# Changing an antibody Fv against a Pseudomonas integron cassette protein

The target is an integron gene cassette protein from Pseudomonas, possibly a single domain of it. Its site combines hydrophobic strand residues with neighbouring helices and loops that carry polar and charged groups.

Target sequence: MEAVMKLKILALCSLALASTMATAESLSEMYPGPWRSGPSQSITKALAEQGVEGCKKYRYRVAAKSESEFLVYCYRGGDAKSAYMVWPNIHKVLGPYQPDSSL

Starting Fv: VH: EVQLVQSGAEVKKPGSSVKVSCKASGGTSRVYVDSWVRQAPGQGLEWMGGILKTMGHINYAQKFQGRVTITADESTSTAYMELSSLRSEDTAVYYCAREEFSPDGLRPSWGQGTLVTVSS VL: NFMLTQPHSVSESPGKTVTISCTRSSGNIAHSSVYWYQQRPGSAPTTVIYRDNERPSGVPDRFSGSIDSSSNSASLTISGLKTEDEADYYCQSDDRSTNQVVFGGGTKLTVL

Co-folded model of the target and the binder:
């Protein structure tokens, strides 16, 4: 068990087998929703710190695996125009990306 | 820690193409950016492009637009960079690098490099 | 796009402190994350600083980064210099409007 600790931890390692069967986790599985309307103080601060422009109106989703990770869609004229991934607790913003219309 | 292992060195003729692979293991994050950076002999680092598969985003350096193709195969945890229409000045070591993003911070990793020699 | 300018070389004695500058030609350096990479001869680069002043796991705390908005520059500071710190050092920043990544020209650190 100790020499194989990288592959499994206990007899309950069924999750390791699930990872060998995984296809890429979809965006909706990573960020299941619901959509929440901004502003959030922490998200808005992170966007400003990183010089993000054009994101005065936004909606966001919380990541399934972390309450500190967000998918943010910035809106103009009623349409989502850009997407960002935001981690306010570590002051990190990725983007801009193209919003996925299926969300 | 993510470990990045690249494909072996290649010798290519001018006008041909090369495709370098970068296989990742040990990663724990679903969100990461894979980047390609090259270094000609005696020169500095030069960014070629990157991919964030989660968002369907591929970004190329303007210098390489039209000659470089970056792809990823999530089922094998392998990223690829293909450079076409090779010239002698494309002789370089090609690196892949990954940045994993998690609530605990950013975890960067670099591959060992792949020497591509373009000669007649 | 913009340029990142680094001194070509710097040198300092073991145990001392060295600072390597990285000046951005246009745009606000504080509005992007600055990375620093170390490359020993014959080796792949390693990341020593990300997000301006954060260290990846395993990087000694004698490596630190900072941003000076007034000079539009970043700095890598290495205190308690050791001979194994002799390497090339590169800064990196990005242009969020064009999604282009730019490396500095590199600085050769000699530890005498």
């Amino acid at each position: 068990m100790e020499a194989v600790m990288k592959l499994k931890i206990l007899a309950l390692c069924s999750l390791a087998l699930a990872s060998t069967m995984a296809t890429a986790e979809s965006l909706s599985e990573m960020y299941p929703g619901p959509w929440r309307s901004g502003p959030s103080q922490s998200i808005t601060k992170a966007l400003a710190e990183q010089g993000v422009e054009g994101c005065k109106k936004y909606r966001y989703r919380v990541a399934a695996k972390s309450e500190s990770e967000f998918l943010v869609y910035c809106y103009r004229g009623g349409d989502a125009k850009s997407a960002y991934m935001v981690w306010p607790n570590i002051h990190k913003v990725l983007g801009p990306y193209q919003p996925d219309s299926s969300l | 820690e993510v470990q990045l292992v690249q494909s072996g060195a290649e010798v290519k003729k001018p006008g041909s193409s090369v495709k370098v692979s970068c296989k990742a293991s040990g990663g724990t994050s679903r969100v990461y950016v894979d980047s390609w950076v090259r270094q000609a002999p005696g020169q500095g680092l030069e960014w070629m492009g990157g991919i964030l598969k989660t968002m369907g985003h591929i970004n190329y350096a303007q210098k390489f637009q039209g000659r470089v193709t970056i792809t990823a195969d999530e089922s094998t945890s392998t990223a690829y960079m293909e450079l076409s229409s090779l010239r002698s000045e494309d002789t370089a070591v090609y690196y892949c690098a990954r940045e994993e993003f998690s609530p605990d911070g950013l975890r960067p990793s670099w591959g060992q490099g792949t020497l591509v020699t373009v000669s007649s | 796009n913009f340029m990142l300018t680094q001194p070509h070389s710097v040198s300092e004695s073991p145990g001392k402190t060295v600072t390597i500058s990285c000046t951005r030609s246009s745009g606000n350096i504080a509005h992007s994350s600055v990375y620093w990479y170390q490359q020993r001869p014959g080796s792949a680069p390693t990341t020593v600083i990300y997000r301006d002043n954060e260290r990846p796991s395993g990087v000694p705390d004698r490596f630190s980064g900072s941003i000076d908005s007034s000079s539009n520059s970043a700095s890598l500071t290495i205190s308690g210099l050791k001979t194994e710190d002799e390497a090339d050092y590169y800064c990196q920043s990005d242009d969020r409007s064009t999604n282009q990544v730019v490396f500095g020209g590199g600085t050769k650190l000699t530890v005498l």

Every structure and every shift in binding described here comes from computation, not experiment. Numbering is sequential along each chain; binder residues are marked VH or VL, and unmarked residues belong to the target.

At the start, VH covers Leu27, Met30, Leu71, Met85, Trp87, Leu94 and Tyr97, while VL hydrogen-bonds to Gln50, Lys92 and Gly95. Each step modifies the running best, initially this design.

## Step 1: VH S102G and VL N99R

VH Ser102 in CDR-H3 grazes Trp87 and Ile90, and VL Asn99 in CDR-L3 lies just within reach of Gly95 and Pro96. Changing both gives a poorer predicted binder, with no reliable placement on the target. Glycine may loosen its loop or arginine may crowd the interface, but the effects cannot be separated.

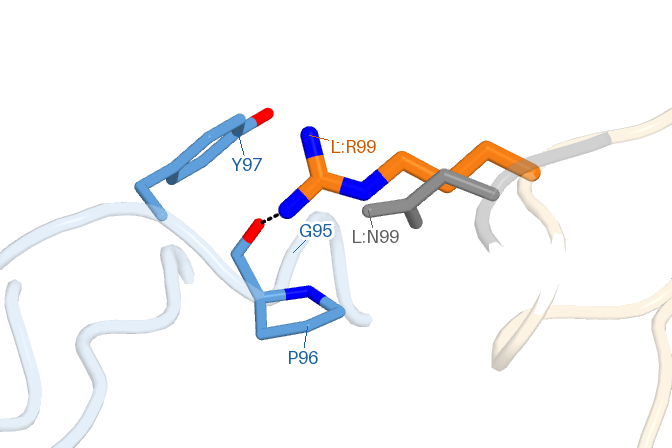
VL N99R near Gly95, Pro96 and Tyr97, with the old side chain gray, the new one orange and target residues blue. Only one of the repeated predictions is pictured each time, with dashes for its possible hydrogen bonds; the text counts only contacts that most of the models share.

## Step 2: VH F101W

VH Phe101 in CDR-H3 rests against Trp87, Lys92 and Leu94. With tryptophan there, the design is far inferior by the score. No dependable pose emerges, perhaps because the larger indole cannot fit among those side chains.

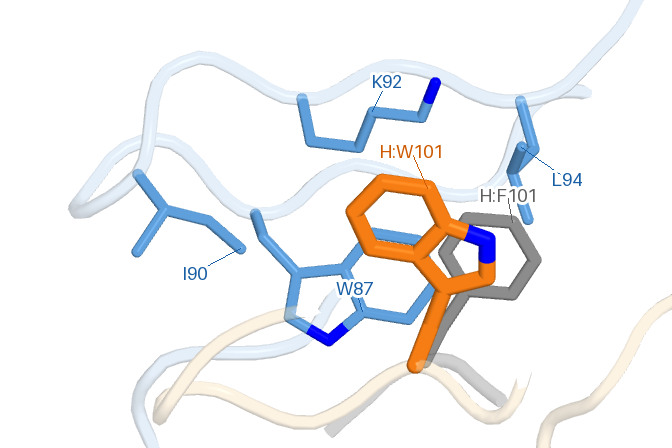
VH F101W among Trp87, Ile90, Lys92 and Leu94.

## Step 3: VH L52W

In CDR-H2, VH Leu52 leans on the ring of Tyr97. Tryptophan in its place makes a much poorer predicted binder. The complex is too uncertain to read contacts from, though excess bulk is a plausible cause.

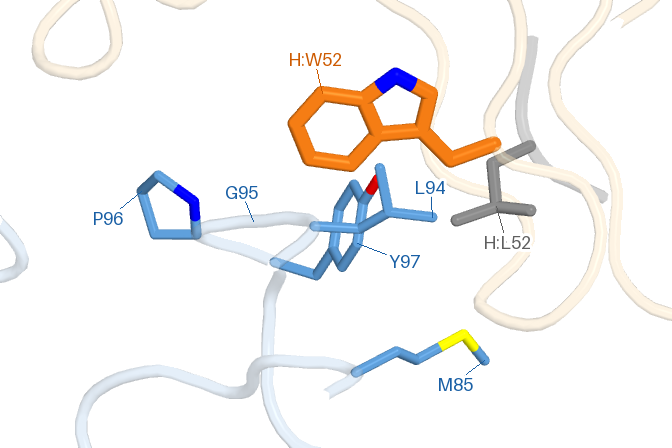
VH L52W overlaid on the earlier pose, beside Met85, Leu94 and Tyr97.

## Step 4: VH T54P and VL S33F

VH Thr54 in CDR-H2 contacts Met30 and Met85, while VL Ser33 in CDR-L1 hydrogen-bonds to Gln50. By the score, the double change is far inferior, and it finds no convincing pose. Proline restricts the backbone and phenylalanine replaces a small hydroxyl-bearing side chain with a ring; either could be responsible.

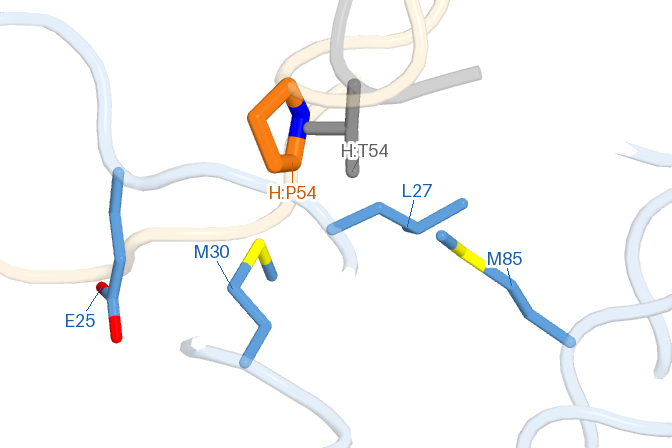
VH T54P overlaid on the earlier pose, near Leu27, Met30 and Met85.

## Step 5: VH R30N

VH Arg30 in CDR-H1 forms a salt bridge with Glu25 and touches Met30, although it sits near the like-charged Lys65. Asparagine yields a far poorer predicted binder whose placement is unresolved. The salt bridge probably matters more than any repulsion, and a short, neutral amide cannot supply it.

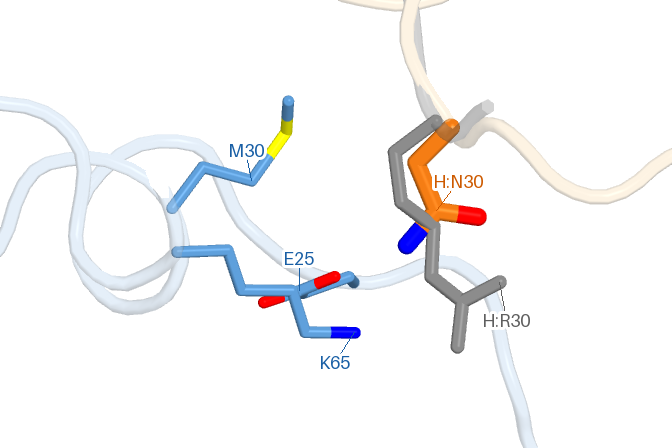
VH R30N overlaid on the earlier pose, with Glu25, Met30 and Lys65.

## Step 6: VL S32D

VL Ser32 in CDR-L1 only brushes Gln50. The aspartate variant is superior by the score and replaces the starting design as the running best. The new side chain has no persistent target contact, and VH Arg30 loses its packing against Met30, so the contacts do not explain the gain.

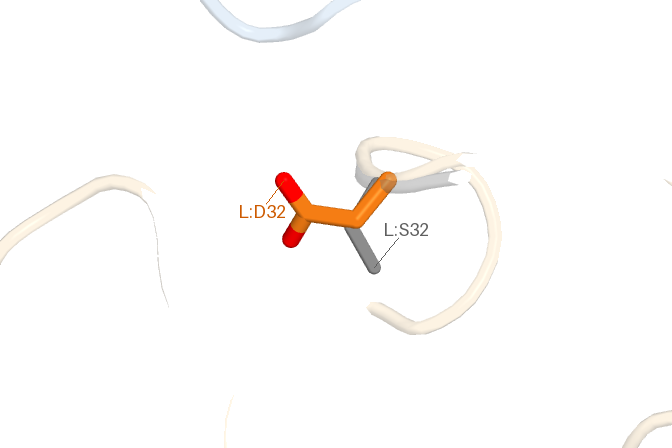
VL S32D, with no target residue near enough to draw.

## Step 7: VH G56R and VH H57N

In CDR-H2, VH Gly56 has no lasting target contact and VH His57 lies against Tyr97. Together the changes give a better predicted binder, and both are carried forward. VH Asn57 still meets Tyr97, while VH Arg56 finds no steady partner in this model. The contacts reveal no cause, and neither change can take the credit alone.

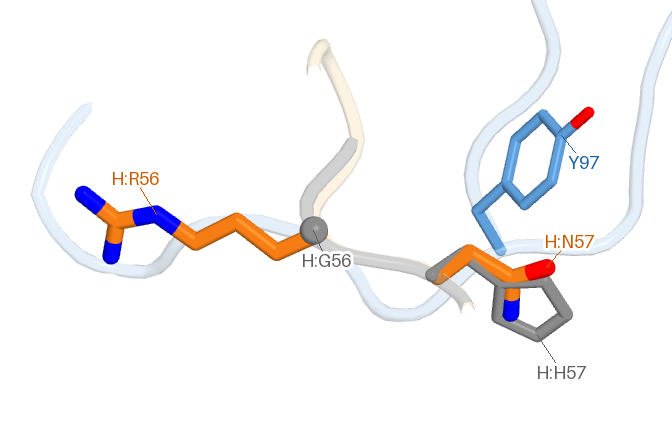
VH H57N and VH G56R, shown with Tyr97.

## Step 8: VH M55F and VL V101T

VH Met55 reaches from CDR-H2 into a hydrophobic patch formed by Leu27, Leu71, Met85 and Tyr97; VL Val101 in CDR-L3 makes no consistent contact. This pair is inferior by the score. VH Phe55 keeps those partners and adds Ala83, while VL Thr101 remains unengaged. Flexible methionine may fit the patch better than a rigid ring, though the VL change could also cost something.

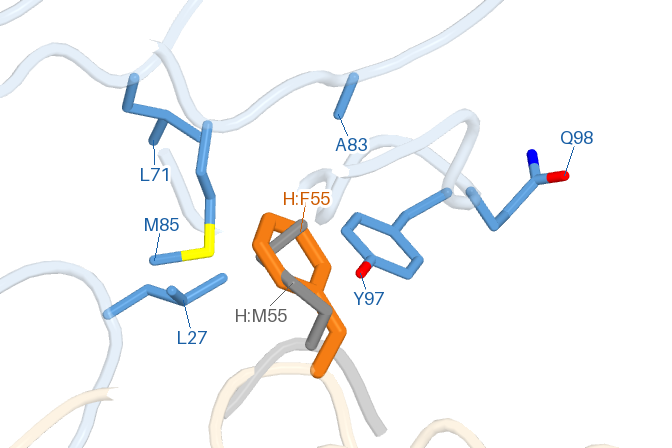
VH M55F among Leu27, Leu71, Ala83, Met85 and Tyr97.

## Step 9: VL R51F

VL Arg51 in CDR-L2 lies against His91 and hydrogen-bonds to its backbone. Substituting phenylalanine produces a poorer predicted binder. The ring settles on Ile90 and Lys92, the Fv shifts, and VL Ser33 gains a hydrogen bond to Lys92. The new contacts apparently do not repay the loss of a hydrogen-bond donor at this strand.

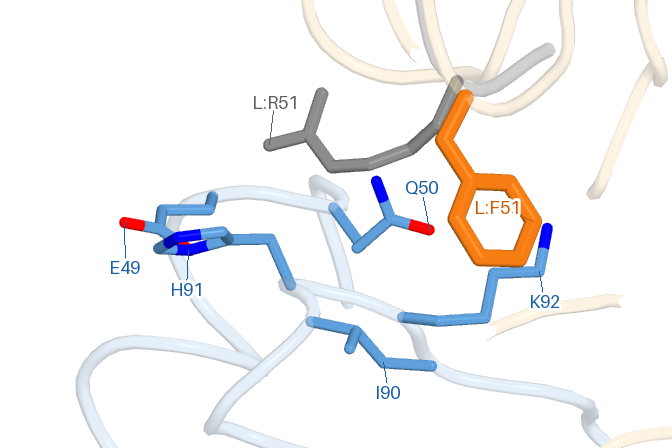
VL R51F beside Ile90, His91 and Lys92.

## Step 10: VH S102P and VL R96S

VH Ser102 skims Trp87 and Ile90, whereas VL Arg96 in CDR-L3 hydrogen-bonds to the backbones of Gln50, Val93 and Gly95 and to the Gln50 side chain. The variant is inferior by the score. Both new residues make only glancing contacts, the pose moves, and VH Pro103 loses its backbone hydrogen bond to Asn89. Losing the arginine's network is a likely cause, but proline may also distort CDR-H3.

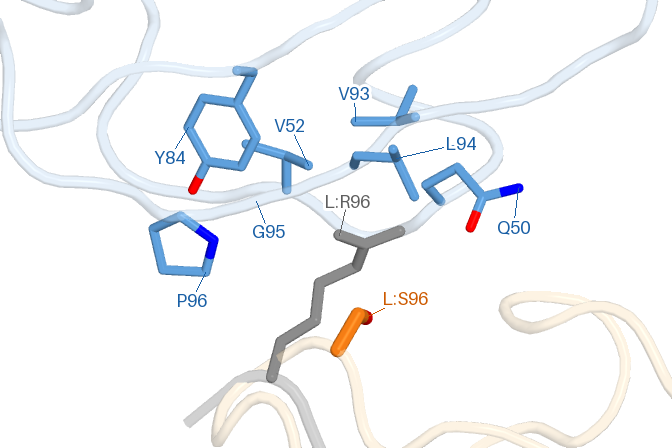
VL R96S near Gln50, Val93, Gly95 and Pro96.

## Step 11: VH T54V and VL R96L

Here VH Thr54 touches Met30, and VL Arg96 holds its network with Gln50, Val93 and Gly95. Making both hydrophobic gives a much poorer predicted binder without a trustworthy pose. Leucine's side chain cannot donate hydrogen bonds to backbone carbonyls, which again suggests a need for arginine, although the missing threonine hydroxyl may contribute.

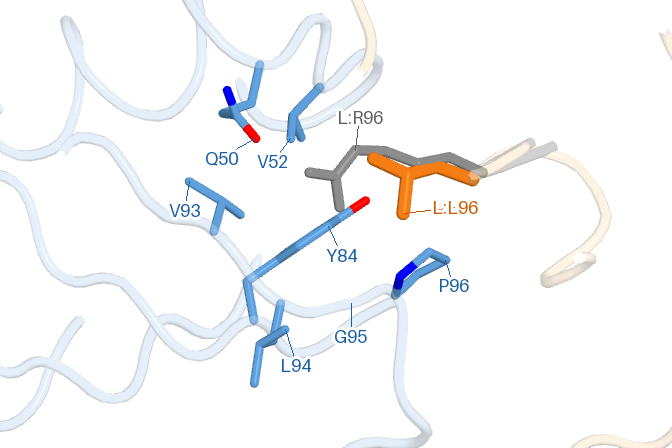
VL R96L overlaid on the earlier pose, near Gln50, Val93 and Gly95.

## Step 12: VH F101V

VH Phe101 still contacts Trp87, Lys92 and Leu94. Valine proves superior by the score and joins the running best. It keeps only Trp87, but VH Val33 now meets Leu94, VH Glu99 forms a salt bridge with Lys92, and VL His31 rests on Gln50. The smaller side chain seems to let its neighbours close in, consistent with the result for tryptophan.

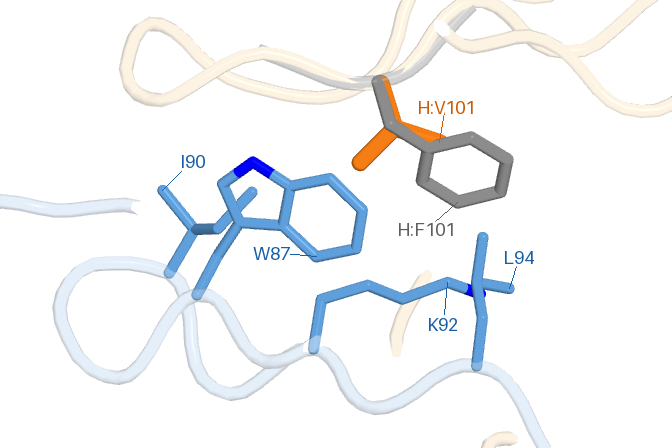
VH F101V with Trp87, Ile90, Lys92 and Leu94.

## Step 13: VL H31Q

VL His31 in CDR-L1 sits against Gln50 and Gly51. Glutamine leaves predicted binding about level and is not kept. It contacts Gly51, including through a backbone-to-backbone hydrogen bond, while VL Ser33 bonds to Gln50. This looks like an even exchange.

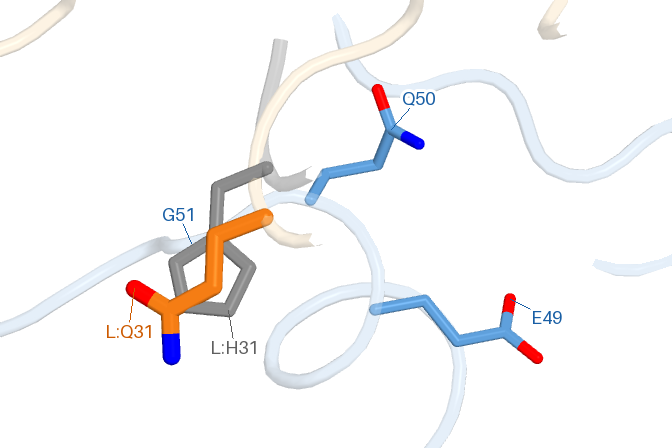
VL H31Q beside Glu49, Gln50 and Gly51.

## Step 14: VH L52W and VL A30R

VH Leu52 abuts Tyr97, and VL Ala30 in CDR-L1 scarcely reaches Glu49. The combination is far inferior by the score. Tryptophan spreads across Met85, Leu94 and Tyr97, while arginine merely grazes Glu49. The Fv shifts, and VH Pro103 loses Ser68 and Trp87. Since VH L52W also hurt alone, its bulk probably displaces other parts of the interface.

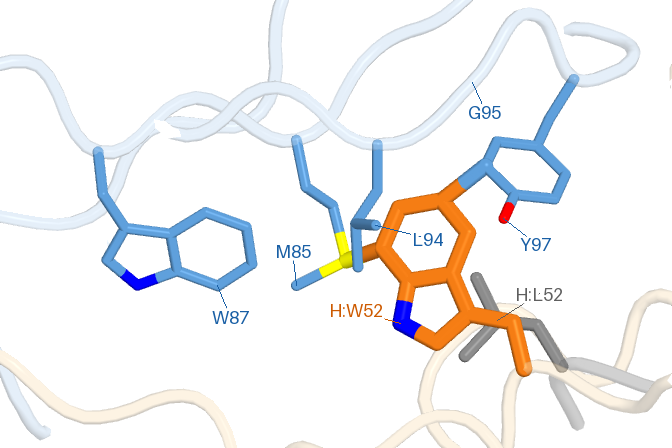
VH L52W near Met85, Trp87, Leu94 and Tyr97.

## Step 15: VH L52T and VH P103V

VH Leu52 touches Tyr97; VH Pro103 in CDR-H3 contacts Ser68 and Trp87 and makes a backbone hydrogen bond to Asn89. By the score, the variant is comparable to the running best, which stands. Threonine stays against Tyr97 and adds a hydrogen bond to it, while valine retains Ser68 and Asn89 but loses Trp87. Gains and losses may cancel.

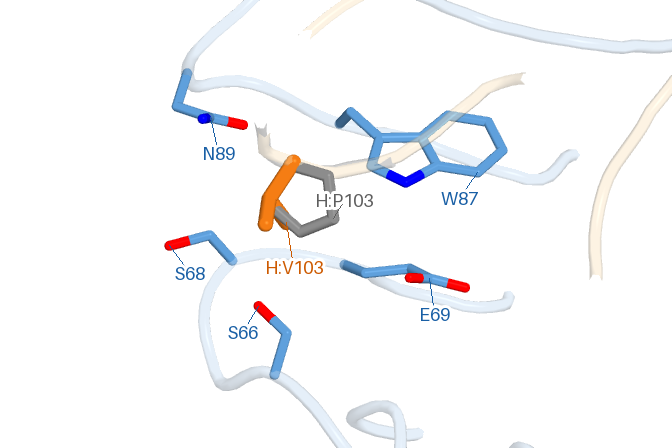
VH P103V with Ser68, Trp87 and Asn89.

## Step 16: VH L106E

VH Leu106 in CDR-H3 lies along Lys92. Glutamate gives an about equally good predicted binder and is not adopted. It preserves the packing and adds a salt bridge, but VL Arg96 loses its bond to the Gln50 backbone. With VH Glu99 already paired to Lys92, another carboxylate may add little.

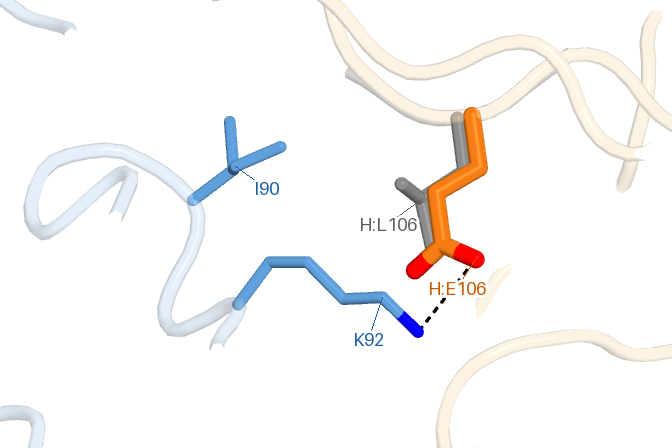
VH L106E beside Ile90 and Lys92.

## Step 17: VH P108L

VH Pro108 in CDR-H3 has no stable contact with the target. Leucine makes little difference to predicted binding, so proline stays. The new residue is likewise unengaged, which probably explains the tolerance; elsewhere VH Val101 gains Lys92 and VL His31 loses Gln50.

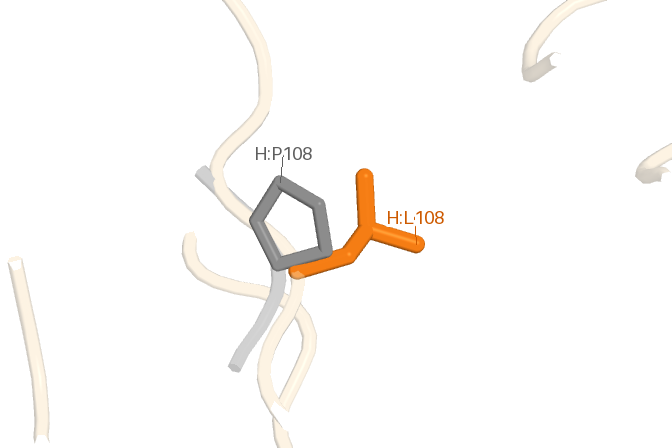
VH P108L, with no target residue within drawing range.

## Step 18: VH V101G

VH Val101 presses against Trp87. Reducing it to glycine makes a far poorer predicted binder with no credible pose. Lost packing, a looser loop or both could explain this. Taken together, the variants at this position suggest that a compact hydrophobic side chain fits best.

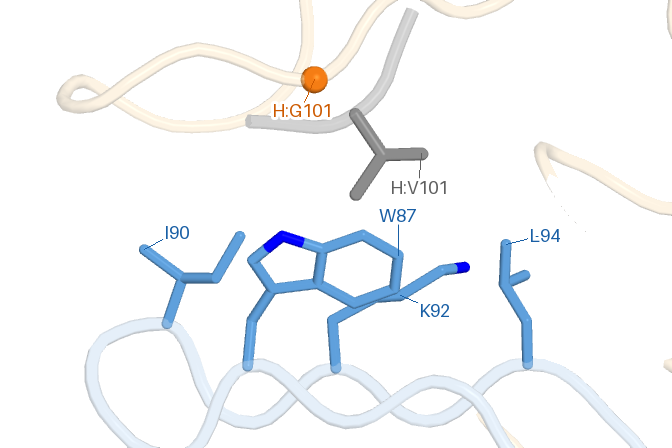
VH V101G overlaid on the earlier pose, with Trp87, Lys92 and Leu94.

## The final design and what the target wants

The overall best is the design from step 12, carrying VL S32D and VH G56R, H57N and F101V. It is a far better predicted binder than the start, with a confidently modelled interface. In this model VH Arg56 forms a salt bridge with Asp100, a contact not seen when it was introduced.

Final sequence: VH: EVQLVQSGAEVKKPGSSVKVSCKASGGTSRVYVDSWVRQAPGQGLEWMGGILKTMRNINYAQKFQGRVTITADESTSTAYMELSSLRSEDTAVYYCAREEVSPDGLRPSWGQGTLVTVSS VL: NFMLTQPHSVSESPGKTVTISCTRSSGNIAHDSVYWYQQRPGSAPTTVIYRDNERPSGVPDRFSGSIDSSSNSASLTISGLKTEDEADYYCQSDDRSTNQVVFGGGTKLTVL

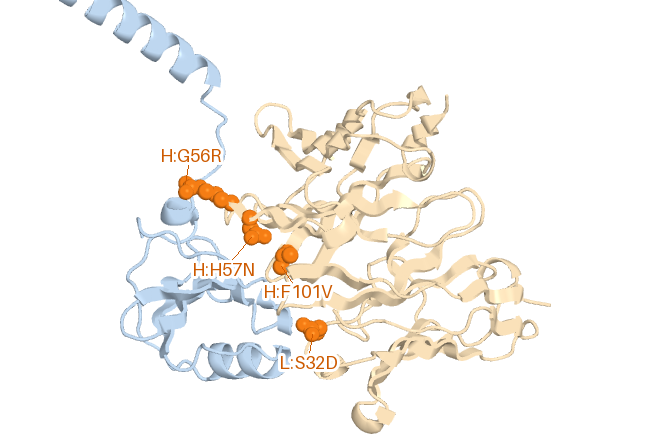
The whole final complex, with the target pale blue, the binder pale orange and side chains that differ from the start as orange spheres.

The predictions favor moderately sized side chains over the target's hydrophobic surface: valine at VH 101 against Trp87, leucine at VH 52 against Tyr97, and probably methionine at VH 55 among Leu27, Leu71 and Met85. VH Val31, Val33 and Thr54 complete this packing, and threonine at VH 52 is tolerated alongside VH P103V.

Around that surface, they favor long hydrogen-bond donors and complementary charges: VH Arg30 for Glu25, VL Arg51 near His91 and, judging from paired changes, VL Arg96 for the backbones of Gln50, Val93 and Gly95. VH Glu99 and VL Tyr35 hold Lys92, while VH Pro103 makes a backbone hydrogen bond to Asn89. Aspartate at VL 32 is also favored, for no evident structural reason.

The predictions argue against tryptophan at VH 52 or 101, glycine at VH 101, and giving up those arginines. A bulkier residue that touches more of the target can still weaken predicted binding, so the designs they favor leave room for neighbouring loops to make their own contacts.